# Mutating a minibinder against a stress-response A/B barrel protein

The target, a stress-response A/B barrel domain-containing protein from Pseudomonadota (possibly a single domain of it): MIHHLVLWQVRDDVADKAATLAEFKQRLEALIPLIPEIRLLRVGINELEGPTASDIALISSFNSWDDLDAYQNHPAHQEVVAFVKGVASERRAVDWAD

The starting binder, a helical design of 79 residues: SKKDKEVMAALEANEKYFLKLIAEANKEKDPKERRRLKEEAGEHYLTKQIQAANMLSSPEIARATIAASREFMEKVLNQ

Here is the predicted structure of the unmutated complex.
Amino acid sequence: MIHHLVLWQVRDDVADKAATLAEFKQRLEALIPLIPEIRLLRVGINELEGPTASDIALISSFNSWDDLDAYQNHPAHQEVVAFVKGVASERRAVDWAD
Amino acid sequence: SKKDKEVMAALEANEKYFLKLIAEANKEKDPKERRRLKEEAGEHYLTKQIQAANMLSSPEIARATIAASREFMEKVLNQ
């Protein structure tokens, strides 16, 4: 099982941060029915403020490294990447097997 | 529609992925683990088919697709 965890910050200059985060979450979750390789995909919008807080998180899992690669290269995922590039100021990720 | 075409492609991709997982499970020599992997693959397939089919514009086609998917899954798992 491969785990893919991502944290993002949204840009401070977006017109409506709450609406941006809601769209970000919706676009990520819309991948679930479209991409067979997704075993788990959960999105969390941060509710605890703090100096180390991120704005939004992805928790996802895949059967193999090849399946994670298929997910990342899927056309529907690439459309989400294009959206994210317009609104995100920071991305951090960790990927591991167990 | 364009959305329906995307969903139909996803339904086809889900079935291909299911058959891939079945082929991989058949390499497992332990019969108990092999059955577990096949049942997991079937559950994943049906979940994805239900999620994708419910995006179709026609509820009648969605229900028929889900029913056909369940039948196909059961046929494959009982081989």
């Amino acid at each position: 099982m491969i785990h893919h965890l991502v944290l993002w910050q949204v840009r401070d200059d977006v017109a409506d941060k709450a609406a941006t985060l809601a769209e970000f979450k919706q676009r990520l979750e819309a991948l679930i029915p479209l991409i067979p390789e997704i075993r788990l995909l959960r999105v969390g919008i941060n509710e605890l403020e703090g100096p180390t807080a991120s704005d939004i998180a992805l928790i996802s899992s895949f059967n193999s490294w090849d399946d994670l690669d298929a997910y990342q290269n899927h056309p529907a995922h690439q459309e989400v990447v294009a959206f994210v590039k317009g609104v995100a100021s920071e991305r951090r990720a960790v990927d591991w097997a167990d | 529609s364009k959305k329906d075409k995307e969903v139909m492609a996803a339904l086809e991709a889900n079935e291909k992925y299911f058959l891939k997982l079945i082929a991989e499970a058949n390499k497992e020599k332990d019969p108990k683990e092999r059955r577990r992997l096949k049942e997991e693959a079937g559950e994943h397939y049906l979940t994805k088919q239900i999620q994708a089919a419910n995006m179709l514009s026609s509820p009648e086609i969605a229900r028929a697709t889900i029913a056909a998917s369940r039948e196909f899954m059961e046929k494959v798992l009982n081989q």

The site on the target comprises helix residues Ile32, Pro33, Leu34 and Asp67, loop residues Ile35, Pro36, Glu37, Ile38 and Asn63, and Arg39 on a strand. The binder faces it with helices 1 and 2.

Each mutant is compared with the parent, the best design up to that point. Every structure and every gain, loss or tie described here is computed, not measured.

## 1. Ala13Leu

Problem: What does Ala13Leu do in the binder's first helix?

Solution: The mutant ranks far lower. Ala13 packs against the target's Pro36, whereas leucine only grazes it. The larger side chain probably cannot fit where the helix lies close to the proline.

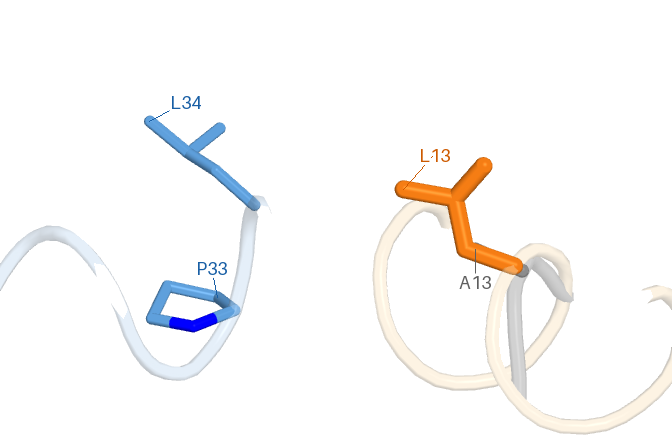
Ala13Leu near Pro33 and Leu34, with the old binder laid onto the new pose, the old side chain gray, the new one orange and target residues blue. Each close-up shows one of several predicted models, with close polar atoms joined by dashes; the text goes by what most predictions agree on, which may be fewer bonds.

## 2. Ala52Pro

Problem: How does helix 2 take Ala52Pro?

Solution: The predicted effect is strongly negative. Ala52 has only a glancing contact with the target's Pro33, yet the mutant cannot be placed reliably on the target. Proline lacks the amide hydrogen that helical hydrogen bonding needs, so it likely distorts this interface helix.

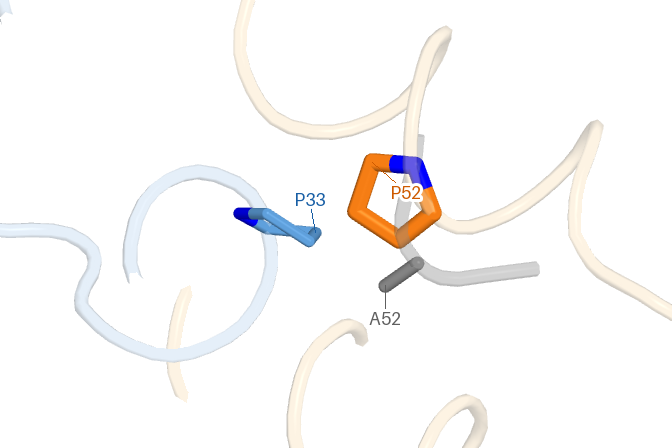
Ala52Pro beside the target's Pro33.

## 3. Lys20Ala

Problem: What follows from shortening a helix 1 side chain with Lys20Ala?

Solution: The mutation is predicted to be deleterious. Lys20 forms a salt bridge with the target's Asp67, while alanine makes no lasting contact. The charge pair appears to help hold this end of the interface.

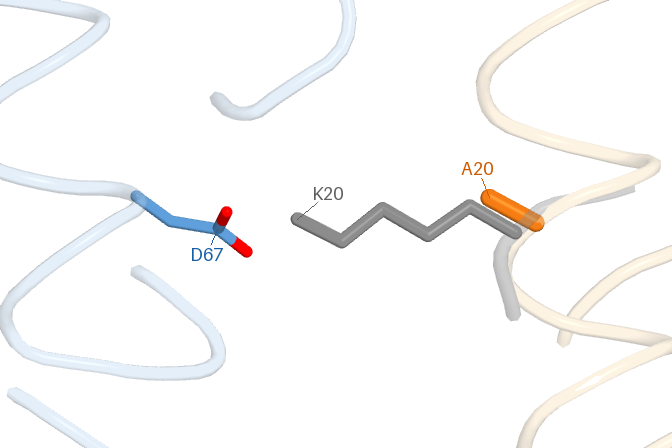
Lys20Ala with the target's Asp67.

## 4. Leu21Ile

Problem: Does swapping isomers with Leu21Ile matter in helix 1?

Solution: It does, and the mutant ranks lower. Leu21 brushes the target's Asn63, and isoleucine loses that touch. So faint a contact explains little, but isoleucine's branching near the backbone may suit the helix less well.

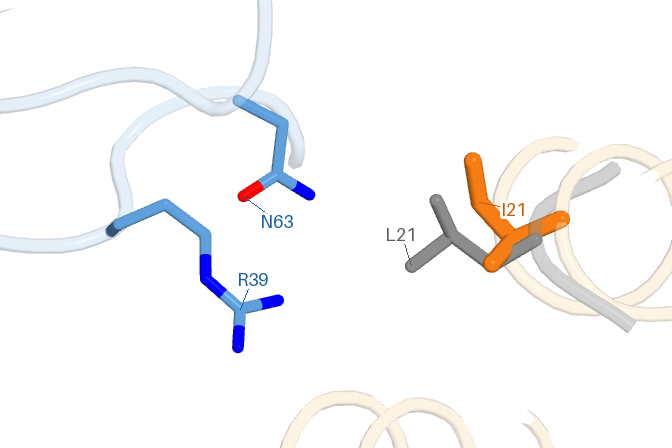
Leu21Ile near the target's Arg39 and Asn63.

## 5. Leu21Arg

Problem: What about a positive charge here, with Leu21Arg?

Solution: The predicted effect is negative. In place of leucine's light touch on Asn63, arginine brings its charge near the target's Arg39, and binder Lys20 loses its salt bridge to Asp67. Repulsion plausibly unsettles the area.

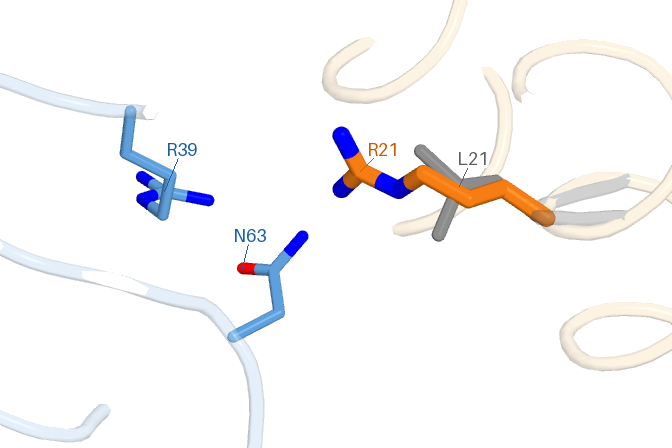
Leu21Arg with the target's Arg39 and Asn63.

## 6. Leu21Glu

Problem: And a negative charge, with Leu21Glu?

Solution: This is predicted to be neutral, and the parent keeps leucine. Glu21 gains a salt bridge to the target's Arg39 and a hydrogen bond to Asn63, but binder Tyr17 loses its own bond to Asn63. The gains and the loss may roughly cancel.

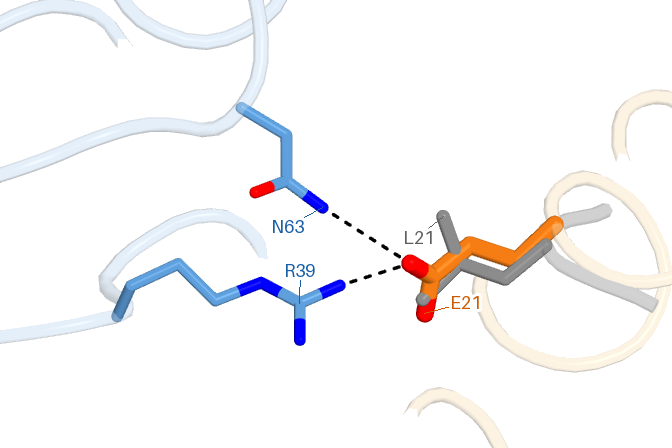
Leu21Glu alongside the target's Arg39 and Asn63.

## 7. Tyr17Arg

Problem: How does Tyr17Arg, in the middle of helix 1, compare?

Solution: It ranks much lower. Tyr17 rests against the target's Pro36, Glu37 and Asp67, and hydrogen-bonds to Asn63 and Asp67. With arginine, no dependable pose emerges. Despite the acidic neighbors, a flexible cation seems a poor substitute for a flat ring tipped with a hydroxyl.

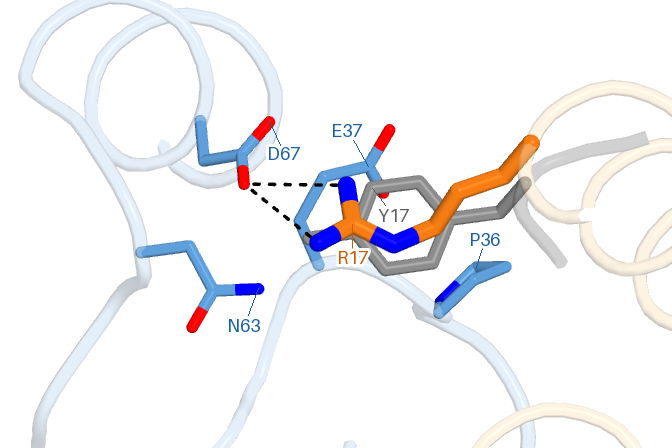
Tyr17Arg among the target's Pro36, Glu37, Asn63 and Asp67.

## 8. Met55Gln

Problem: What happens when Met55Gln puts an amide on helix 2?

Solution: The design ranks lower. Met55 lies against the target's Pro33 and Leu34, but glutamine keeps only Pro33. Although similar in length, the polar side chain is presumably a worse partner for this hydrophobic patch.

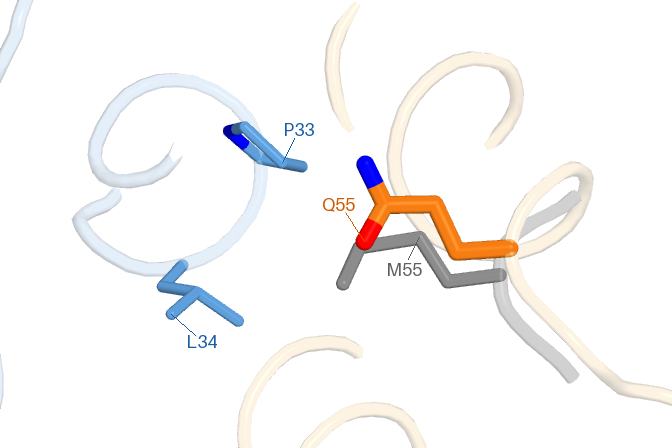
Met55Gln with the target's Pro33 and Leu34.

## 9. Ala10Leu

Problem: What is the effect of Ala10Leu, earlier in helix 1?

Solution: It is predicted to be highly deleterious. Ala10 packs against the target's Leu34, and leucine reaches Pro33 as well. Elsewhere, however, binder Glu6 loses Leu34, Ala13 loses Pro36 and Met55 loses Pro33. The added bulk seems to wedge the binder away.

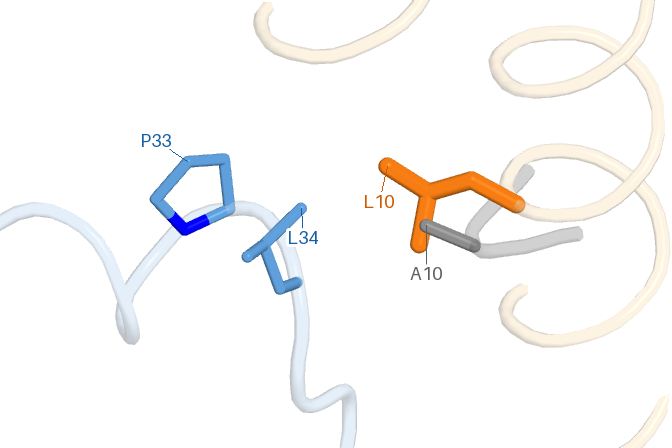
Ala10Leu next to the target's Pro33 and Leu34.

## 10. Lys48Ala

Problem: How does the design respond to Lys48Ala in helix 2?

Solution: The predicted effect is large and negative. Lys48 hydrogen-bonds to the backbone of the target's Ile32, Ile35 and Ile38 and packs against Pro36. The alanine mutant has no trustworthy pose. Lysine's ammonium group likely anchors the binder among the carbonyl oxygens where the target's helix turns into a loop.

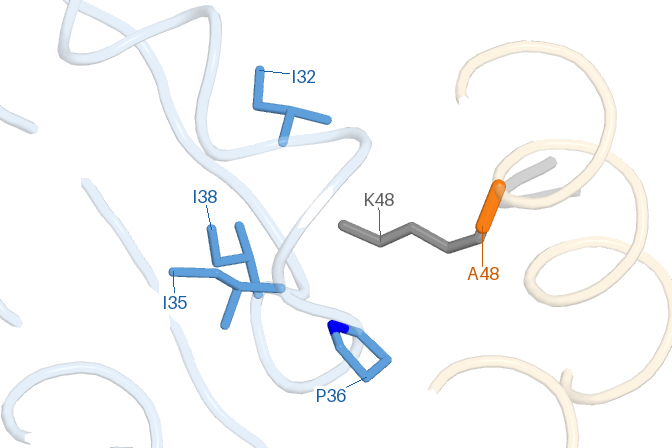
Lys48Ala with the target's Ile32, Ile35, Pro36 and Ile38.

## 11. Met73Arg

Problem: What does Met73Arg do over in helix 3?

Solution: The mutant ranks higher and becomes the parent. Neither methionine nor arginine holds a contact with the target, so contacts do not explain the gain. An effect on the binder's own fold or overall charge is possible.

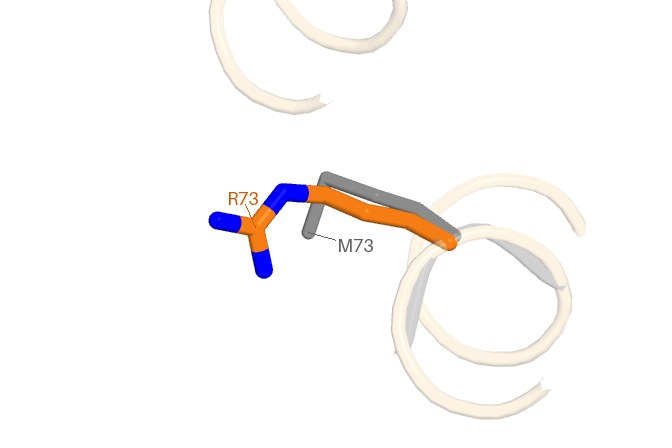
Met73Arg, with no target residue near enough to draw.

## 12. Lys48Met

Problem: How does a long, uncharged side chain fare in Lys48Met?

Solution: It ranks far below the new parent. Methionine packs against the target's Pro33 but loses lysine's backbone hydrogen bonds and its contact with Pro36. Binder Gln51 also comes off Pro33. Together with the alanine mutant, this suggests that position 48 needs the charged hydrogen-bond donor as well as the reach.

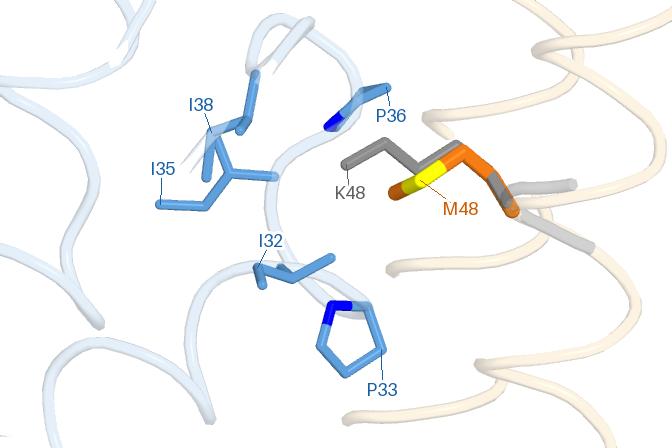
Lys48Met with the target's Ile32, Pro33, Ile35, Pro36 and Ile38.

## 13. Ala10Ile

Problem: What does a differently branched side chain do in Ala10Ile?

Solution: The mutation is predicted to be strongly deleterious. Isoleucine keeps alanine's contact with the target's Leu34, but binder Glu6 again parts from Leu34, and Ala13 from Pro36. As with leucine, the space looks too tight.

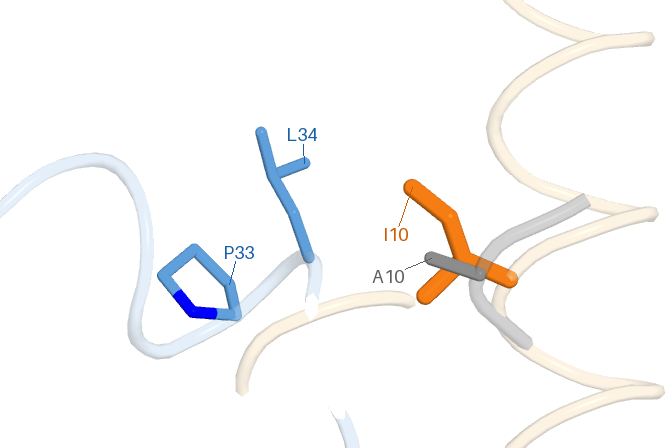
Ala10Ile near the target's Pro33 and Leu34.

## 14. Ala10Asp

Problem: How does the acidic Ala10Asp compare?

Solution: This mutant ranks much lower. Its placement on the target is uncertain, so no new contacts can be described. Aspartate is larger than alanine and would put a charge against the target's nonpolar Leu34. All the substitutions here are consistent with a need for something small and nonpolar.

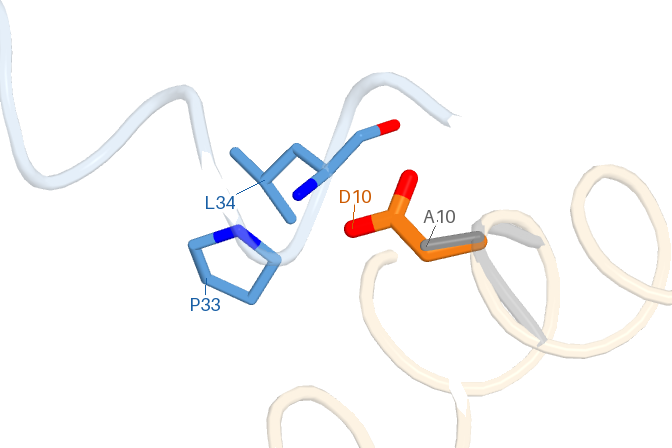
Ala10Asp near the target's Pro33 and Leu34, with the mutant laid onto the parent's pose.

## 15. Asn14His

Problem: What comes of Asn14His in helix 1?

Solution: It is predicted to be beneficial and joins Met73Arg in the parent. Asn14 only skims the target's Pro33 and Pro36. Histidine hydrogen-bonds to the backbone of Pro33 and packs against Pro36. Its ring probably helps by offering both a hydrogen-bond donor and a flat face for the proline.

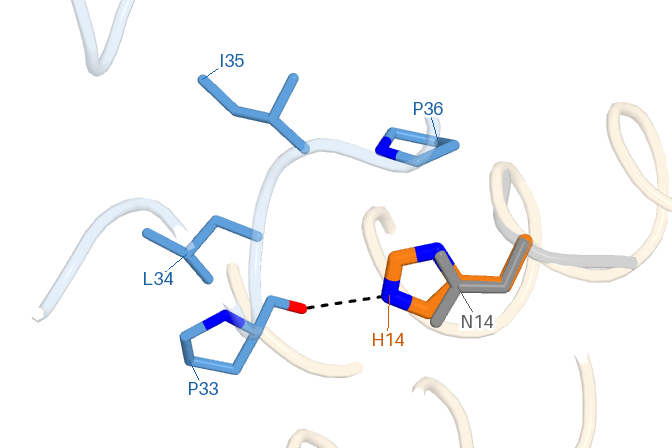
Asn14His with the target's Pro33, Leu34, Ile35 and Pro36.

## 16. Tyr17Trp

Problem: What does a larger aromatic ring do in Tyr17Trp?

Solution: The predicted effect is sharply negative. Tryptophan still lies against the target's Pro36 and Glu37, but loses the packing with Asp67 and the hydrogen bonds to Asn63 and Asp67. Since arginine also ranks far lower, the position appears to need tyrosine's particular pairing of ring and hydroxyl.

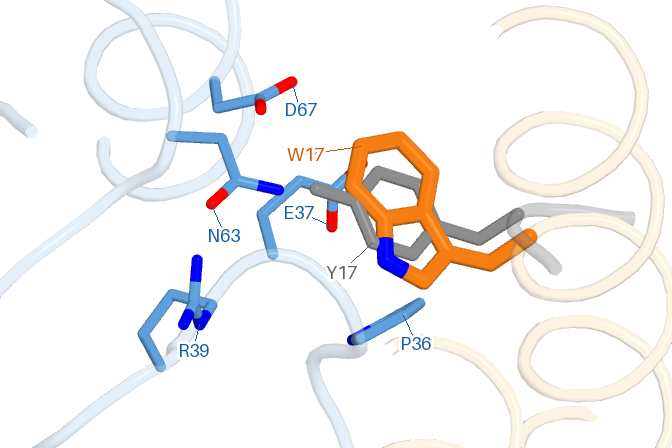
Tyr17Trp among the target's Pro36, Glu37, Arg39, Asn63 and Asp67.

## The final design

The best design carries Asn14His + Met73Arg: SKKDKEVMAALEAHEKYFLKLIAEANKEKDPKERRRLKEEAGEHYLTKQIQAANMLSSPEIARATIAASREFREKVLNQ

It ranks far higher than the starting binder, and its interface is predicted with confidence. The original contacts remain and His14 adds its own. Binder His44, which hydrogen-bonds to the backbone of the target's Pro36, now also packs against and hydrogen-bonds to Arg39.

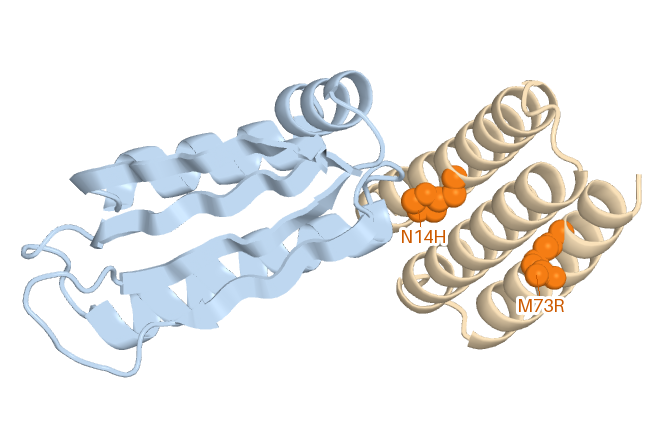
The final complex, with the target pale blue, the binder pale orange and the side chains that differ from the start as orange spheres.

## What this target wants

The predictions favor a close fit around the target's Pro33, Leu34 and Pro36. On the binder, that means small alanines at 10 and 13, hydrophobic methionine at 55, and histidine at 14 for both packing and a backbone hydrogen bond. Glu6, His44 and Gln51 also make contact, but their roles are untested.

The predicted polar anchors are binder Lys48, bonding to the target's backbone at Ile32, Ile35 and Ile38, and Tyr17, bonding to Asn63 and Asp67. Lys20 supports them through its salt bridge to Asp67. Position 21 accepts leucine or glutamate, and arginine is favored over methionine at 73, away from the interface.

The predictions argue against bulk at 10 or 13, an acid at 10, isoleucine or arginine at 21, proline at 52 and glutamine at 55. They also discourage replacing Tyr17 or either interface lysine with a side chain that gives up its polar contacts.